Side-chain replacements in a minibinder against Rpo5

The target is the archaeal DNA-directed RNA polymerase subunit Rpo5.

Target sequence: MVESNFNVLEHNLVPEHYLLSPEDAEKVLAELNITKDQLPKIRRGDACVKLLENIYGPIPEGSIIKIIRKSATAEAFVTYRLVIKEVKG

Starting binder sequence: GKKYVYHIEFVDEKDEGTYLNAFVLSDEKYSEKELKKIVKKLLKKKGLDPEDIEIEAIFEYEGKLAKQMRDFFKNYKKEDLKYIFFIN

A model of the two together, with the target as the first chain:
Amino acid sequence: MVESNFNVLEHNLVPEHYLLSPEDAEKVLAELNITKDQLPKIRRGDACVKLLENIYGPIPEGSIIKIIRKSATAEAFVTYRLVIKEVKG
Amino acid sequence: GKKYVYHIEFVDEKDEGTYLNAFVLSDEKYSEKELKKIVKKLLKKKGLDPEDIEIEAIFEYEGKLAKQMRDFFKNYKKEDLKYIFFIN
């Protein structure tokens, strides 16, 4: 049976987006040997962040979002984004 | 009729280091090539320069998921609908 992961209002964007707990965020930064400011950014008002808020509640600045991309050749790529302030315009 | 939602990942040279997302909601199916043209026109209307925009990926949703996403986006306030586009 194939279960659908398409209920985006509850979880599972494509690519998959997950909010990291504070503990997991610290672990990831340590494993990558970087600080938060070295991560690529996503704005708090981004449509993907707003979709995730349907699952997690409000997502504050400083949160780290994990993004999982899958290719046709089956390799998964994991990236991370630091949530930053929305800018007008 | 069928409902489609396209999720577009893009970068803007004037906003380096920021991951940007757009959603295009349509009653029609579009090819990747058509969507790139449509998205750049839509982003231009939002004040972005198409020459600064690089579209990195496009994802298509249909069926129940597309309907749920459309309903979610319809309930947003107008001023909070950055890069969410309802076309045709």

All structures and binding outcomes here are computed predictions, and none comes from an experiment.

1. Introducing H7I/E9K into the binder sharply lowers its predicted affinity. On the binder's first strand, His7 only grazes the target, while Glu9 forms a salt bridge with target Arg69. The variant has no reliable pose to inspect. Lysine facing arginine is a plausible source of repulsion, though the two replacements are not separated. The starting design remains the incumbent.

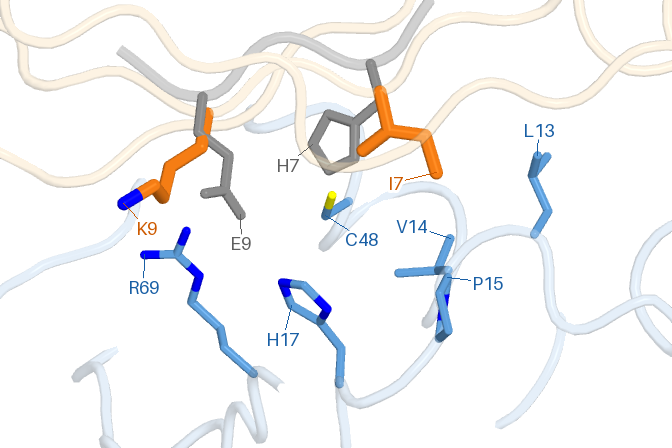
H7I/E9K near target Pro15, His17, Cys48 and Arg69, with old side chains gray, new ones orange and target residues blue. Only one of the repeated predictions is pictured each time, with dashes for its possible hydrogen bonds; a bond that most other predictions lack is treated as absent in the text.

2. In predicted binding, L65H puts the variant on par with the incumbent. Leu65, on the binder's second helix, rests against target Val8, and histidine meets target His11 instead. One contact apparently stands in for the other, and the replacement is not kept.

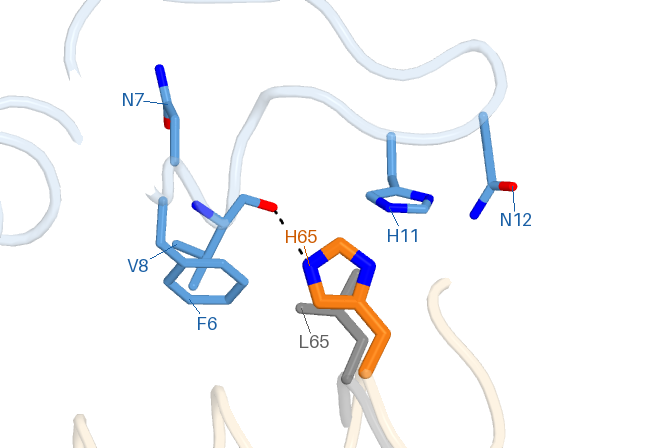
L65H beside target Val8, His11 and Asn12.

3. Engineered into the incumbent, E9Y/M69Y loosens modelled binding. Binder Tyr9 lies against target Pro15, His17 and Arg69 but cannot make the glutamate's salt bridge. Binder position 69 moves from target Val8 to Leu51. Both variants that remove Glu9 fare badly, which suggests that its charge matters, although each carries a second replacement.

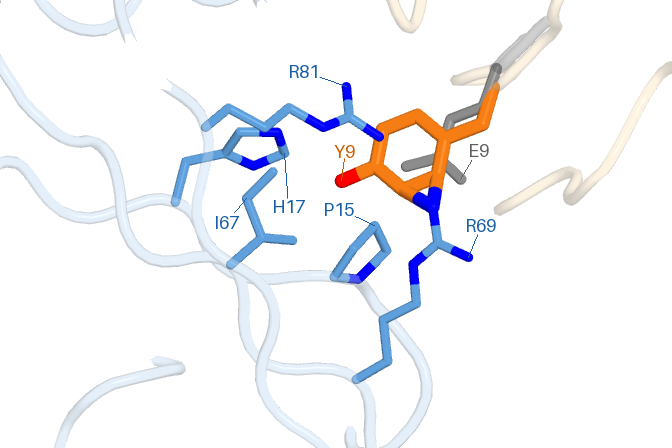
E9Y with target Pro15, His17, Arg69 and Arg81.

4. The D15P change seems to do nothing to predicted binding. Proline gives up the salt bridge from binder loop residue Asp15 to target Arg43. The pose shifts, and binder Gly17 loses its backbone hydrogen bond to target Lys41. Binder Asp12 now pairs with that same arginine, which may compensate. The incumbent stands.

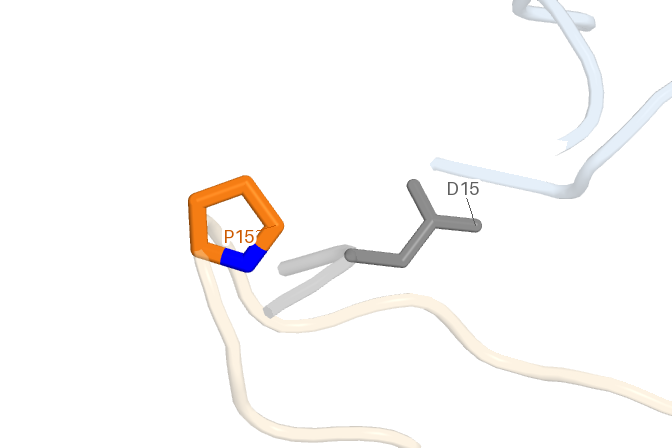
D15P with the old binder overlaid on the new pose and no target residue near enough to draw.

5. T18V is predicted to improve binding. Binder loop residue Thr18 only brushes target Lys41 and Arg43, whereas valine packs against Arg43. Valine keeps threonine's branched shape with a methyl in place of the hydroxyl, which probably suits the nonpolar stretch of the arginine side chain. This variant becomes the incumbent.

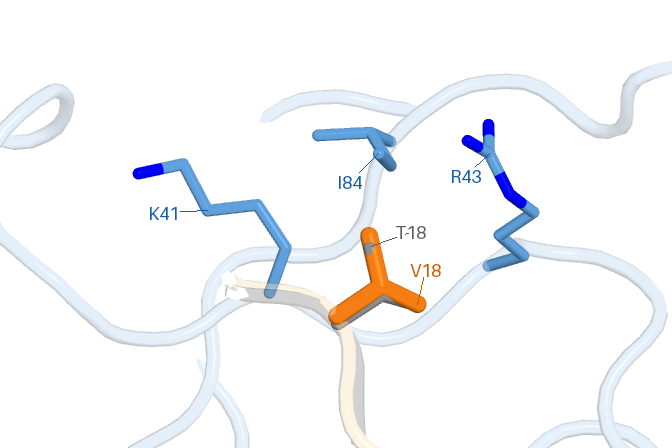
T18V beside target Lys41, Arg43 and Ile84.

6. Introducing F59Y leaves computed affinity about where it was. On the binder's third strand, either ring sits against target Pro15, and the tyrosine hydroxyl adds a hydrogen bond to target Arg69. That bond may do little more than replace bonds to water. Phe59 stays in the binder.

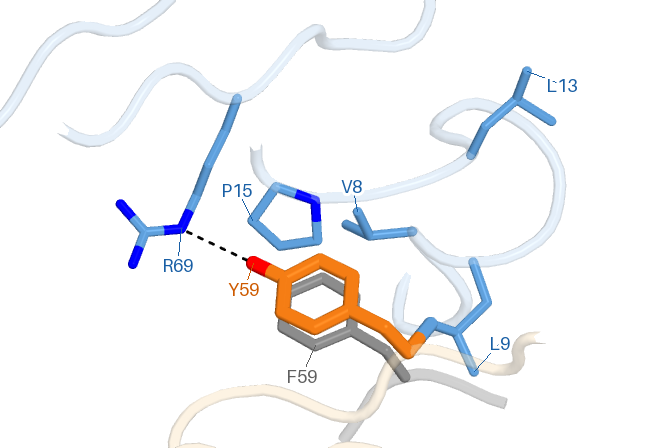
F59Y near target Leu13, Pro15 and Arg69.

7. In modelled binding, L20S/I84V makes the variant superior to the incumbent. Both replacements shrink binder strand residues. Position 20 hardly reaches target Asp46 before or after, and Val84 has less contact with target Ala47 than isoleucine does. Binder Val18 gains packing against target Lys41, so the loop may seat more closely, but the local contacts do not explain the gain or assign it to either replacement. Both are carried forward.

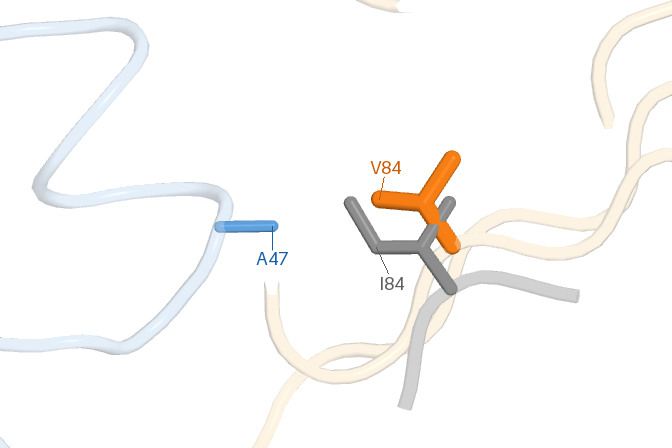
I84V opposite target Ala47.

8. Built into the incumbent, Y61M/K82N weakens predicted binding. Binder Met61 keeps the tyrosine's contact with target Val14. Binder Lys82 has a backbone hydrogen bond to target Ala47 and a salt bridge to Glu86; asparagine bonds instead to the target backbone at Gly45 and offers Glu86 only a hydrogen bond. Either this loop rearrangement or the lost aromatic ring could be responsible.

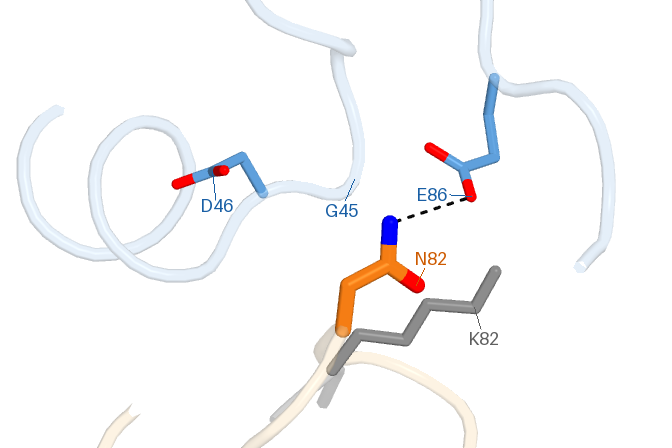
K82N with target Gly45, Asp46 and Glu86.

9. The H7W change appears neutral for computed binding. Where binder His7 makes only glancing contact, tryptophan reaches target Leu13, His17, Cys48 and Leu51. The pose shifts: binder Glu9 gains a salt bridge to target Arg81, but binder Phe73 leaves target Leu51 and binder Lys82 loses its pairing with target Glu86. Accommodating the large ring may cost as much as it returns, and it is not kept.

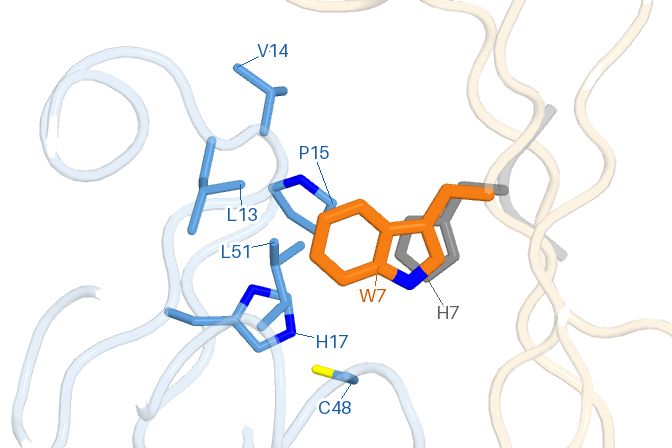
H7W among target Leu13, His17, Cys48 and Leu51.

10. S20R/F73A is expected to impair binding. Unlike the nearly detached serine, binder Arg20 forms a salt bridge with target Glu86, but it also brings positive charge close to target Arg43. Binder Ala73 loses the phenylalanine's packing on target Leu51, and in the shifted pose binder Phe23 loses that contact too. Repulsion and reduced hydrophobic cover may both contribute.

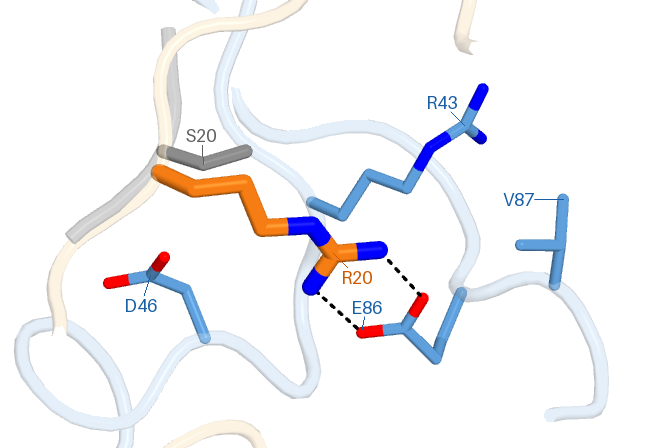
S20R near target Arg43, Asp46 and Glu86.

11. Introducing F23Y/F72V roughly maintains predicted affinity. Tyr23, on the binder's second strand, keeps the ring contacts with target Ala47, Cys48 and Leu51. On the second helix, Val72 still meets target Leu51 and Asn54 but no longer Lys50, whose backbone gains a hydrogen bond from binder Tyr76. The hydrophobic patch apparently remains adequately covered. The incumbent is unchanged.

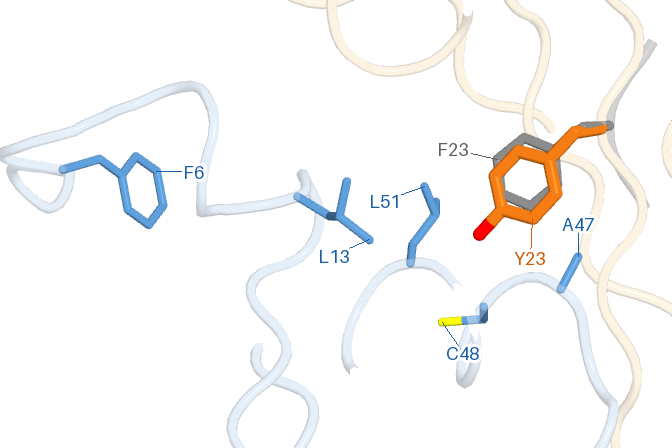
F23Y beside target Ala47, Cys48 and Leu51.

12. In computed binding, F23P/F72L makes the variant far inferior to the incumbent. Binder Pro23 retains only target Ala47, binder Leu72 retains only target Leu51, and the pose moves. Because the previous variant tolerates a smaller residue at 72, proline is the likelier cause. It removes both the aromatic ring and a backbone hydrogen-bond donor, and may distort the strand.

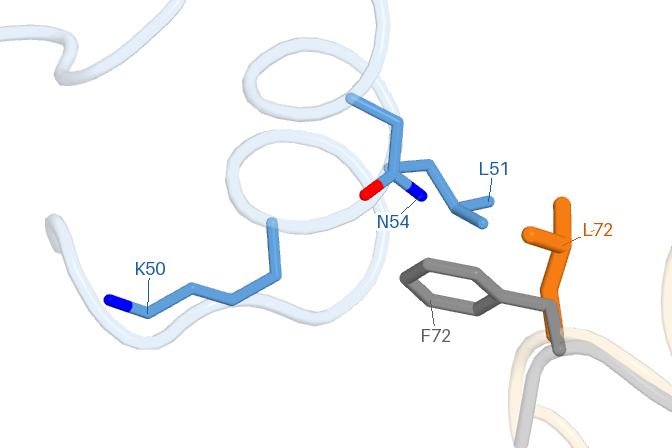
F72L with target Lys50, Leu51 and Asn54.

13. Placed in the incumbent, G17F preserves modelled binding. This binder loop position bonds to target Lys41 backbone to backbone, and phenylalanine does so just as glycine does. The ring finds no target partner, which probably explains the lack of gain. Glycine is retained.

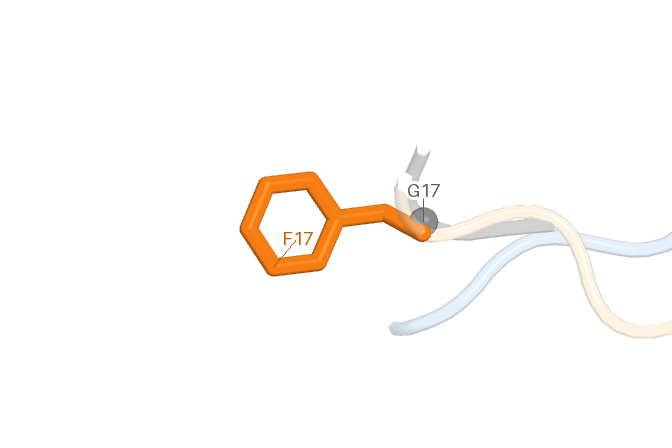
G17F, with no target residue close enough to be shown.

14. The V18W change seems to hurt predicted binding badly. Binder Val18 packs against target Lys41 and Arg43, whereas tryptophan merely skims Lys41. Binder Gly17 loses its backbone bond to that lysine, and binder Tyr19 moves from target Pro40 to Ile42 and Ile67. The indole is probably too bulky for the site and unseats the surrounding loop.

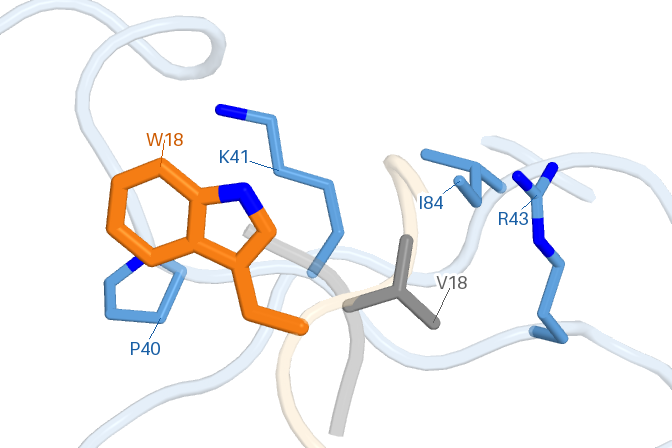
V18W near target Pro40, Lys41 and Arg43.

15. H7Q improves binding in the prediction. Like histidine, binder Gln7 only brushes target Pro15 and Cys48, and now His17 as well. The gains lie nearby: binder Glu9 adds a salt bridge to target Arg81, and binder Phe59 packs against target Arg69. Flexible glutamine may allow these contacts without the displacement seen with tryptophan. This variant becomes the incumbent.

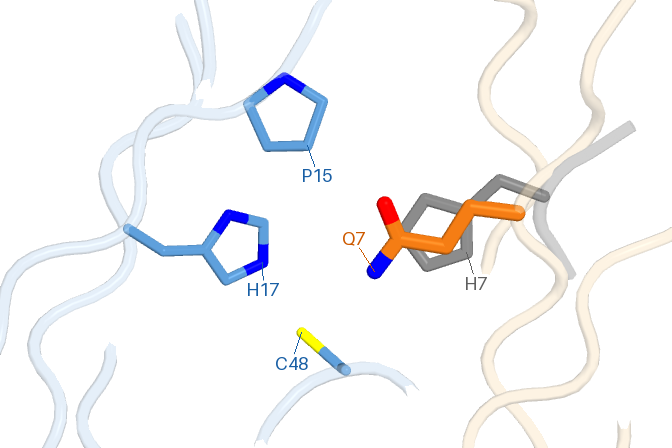
H7Q beside target Pro15, His17 and Cys48.

16. Introducing F23K/K82Y greatly lowers expected affinity. Binder Lys23 gives up the ring's packing on target Ala47, Cys48 and Leu51, while binder position 82 switches its backbone bond from target Ala47 to Gly45. The pose shifts, and both contacts gained with H7Q disappear. A charge facing the hydrophobic patch is a likely cause, though its effect is not isolated.

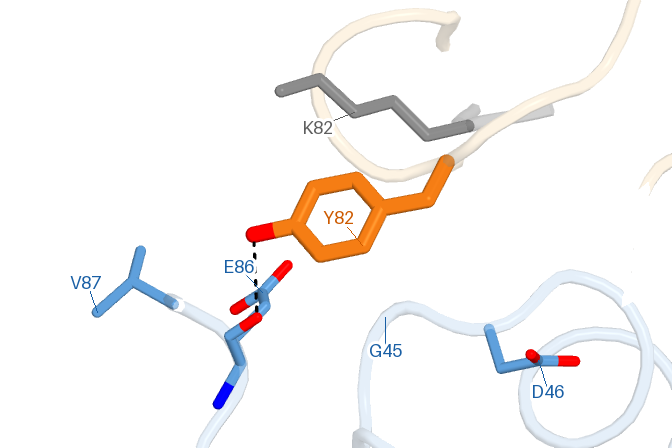
K82Y with target Gly45, Asp46, Glu86 and Val87.

17. For predicted binding, F59M leaves the variant level with the incumbent. Methionine loses the ring's packing on target Pro15 and scarcely reaches Arg69. In the shifted pose, binder Tyr61 and Leu65 both meet target Pro15, perhaps making up the loss. The replacement is not adopted.

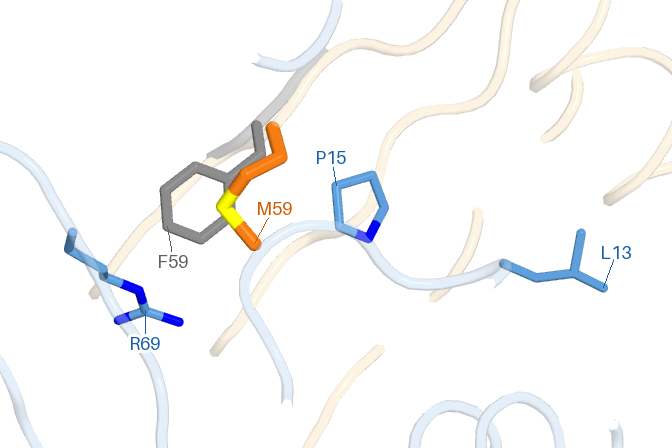
F59M near target Leu13, Pro15 and Arg69.

18. Engineered into the incumbent, F72N leaves computed binding about the same. Binder Asn72 still touches target Leu51 but leaves Lys50 and Asn54, and binder Lys82 loses its backbone bond to target Ala47. New hydrogen bonds from binder Tyr76 to target Asn54 and the Lys50 backbone may offset this. The incumbent stands.

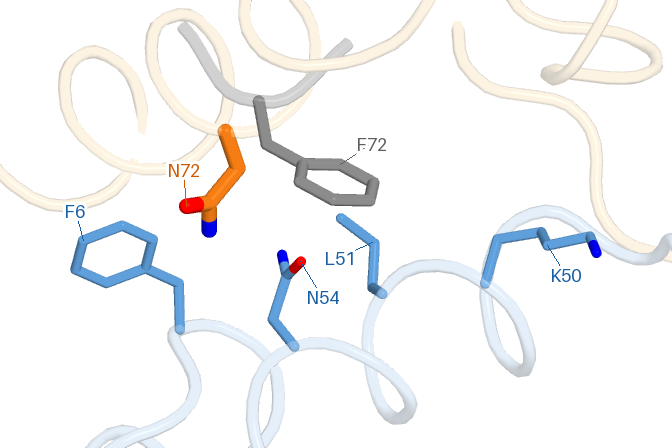
F72N beside target Lys50, Leu51 and Asn54.

The best design overall is variant 15, which carries H7Q/T18V/L20S/I84V. It is predicted to bind far better than the starting design, and its interface is modelled with confidence.

Final binder sequence: GKKYVYQIEFVDEKDEGVYSNAFVLSDEKYSEKELKKIVKKLLKKKGLDPEDIEIEAIFEYEGKLAKQMRDFFKNYKKEDLKYVFFIN

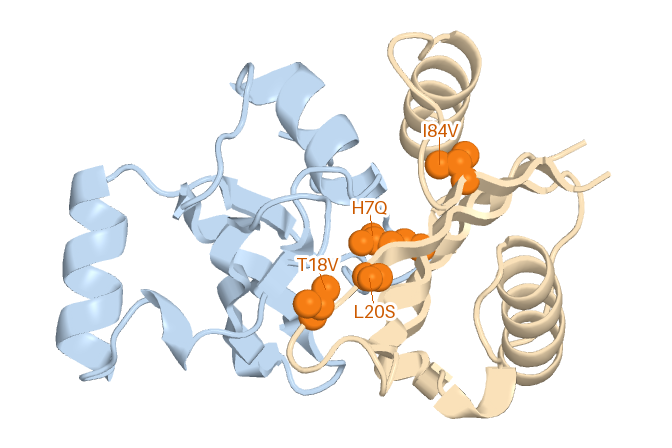
The final complex, with the target pale blue, the binder pale orange and side chains that differ from the start as orange spheres.

The predictions favor an aromatic ring at binder position 23, phenylalanine or tyrosine, over target Ala47, Cys48 and Leu51, with binder Met69 and Phe73 also covering that leucine. They favor glutamate at binder position 9, facing target Arg69 and Arg81. Both preferences are inferred from paired replacements. Single replacements support a compact, nonpolar valine at binder position 18, against target Lys41 and Arg43, and glutamine at binder position 7. Around these, the backbones of binder Gly17 and Tyr19 bond to target Lys41, and binder Asn21 bonds to target Asp46. The smaller Ser20 and Val84 are favored in the binder as a pair.

Binder positions 15, 17, 59, 65 and 72 accept some replacements without predicted gain, and extra contacts alone do not ensure improvement. The predictions argue against tryptophan at binder position 18 and, less directly, against proline or lysine at 23, loss of the acid at 9, arginine at 20 combined with alanine at 73, and the Y61M/K82N pair.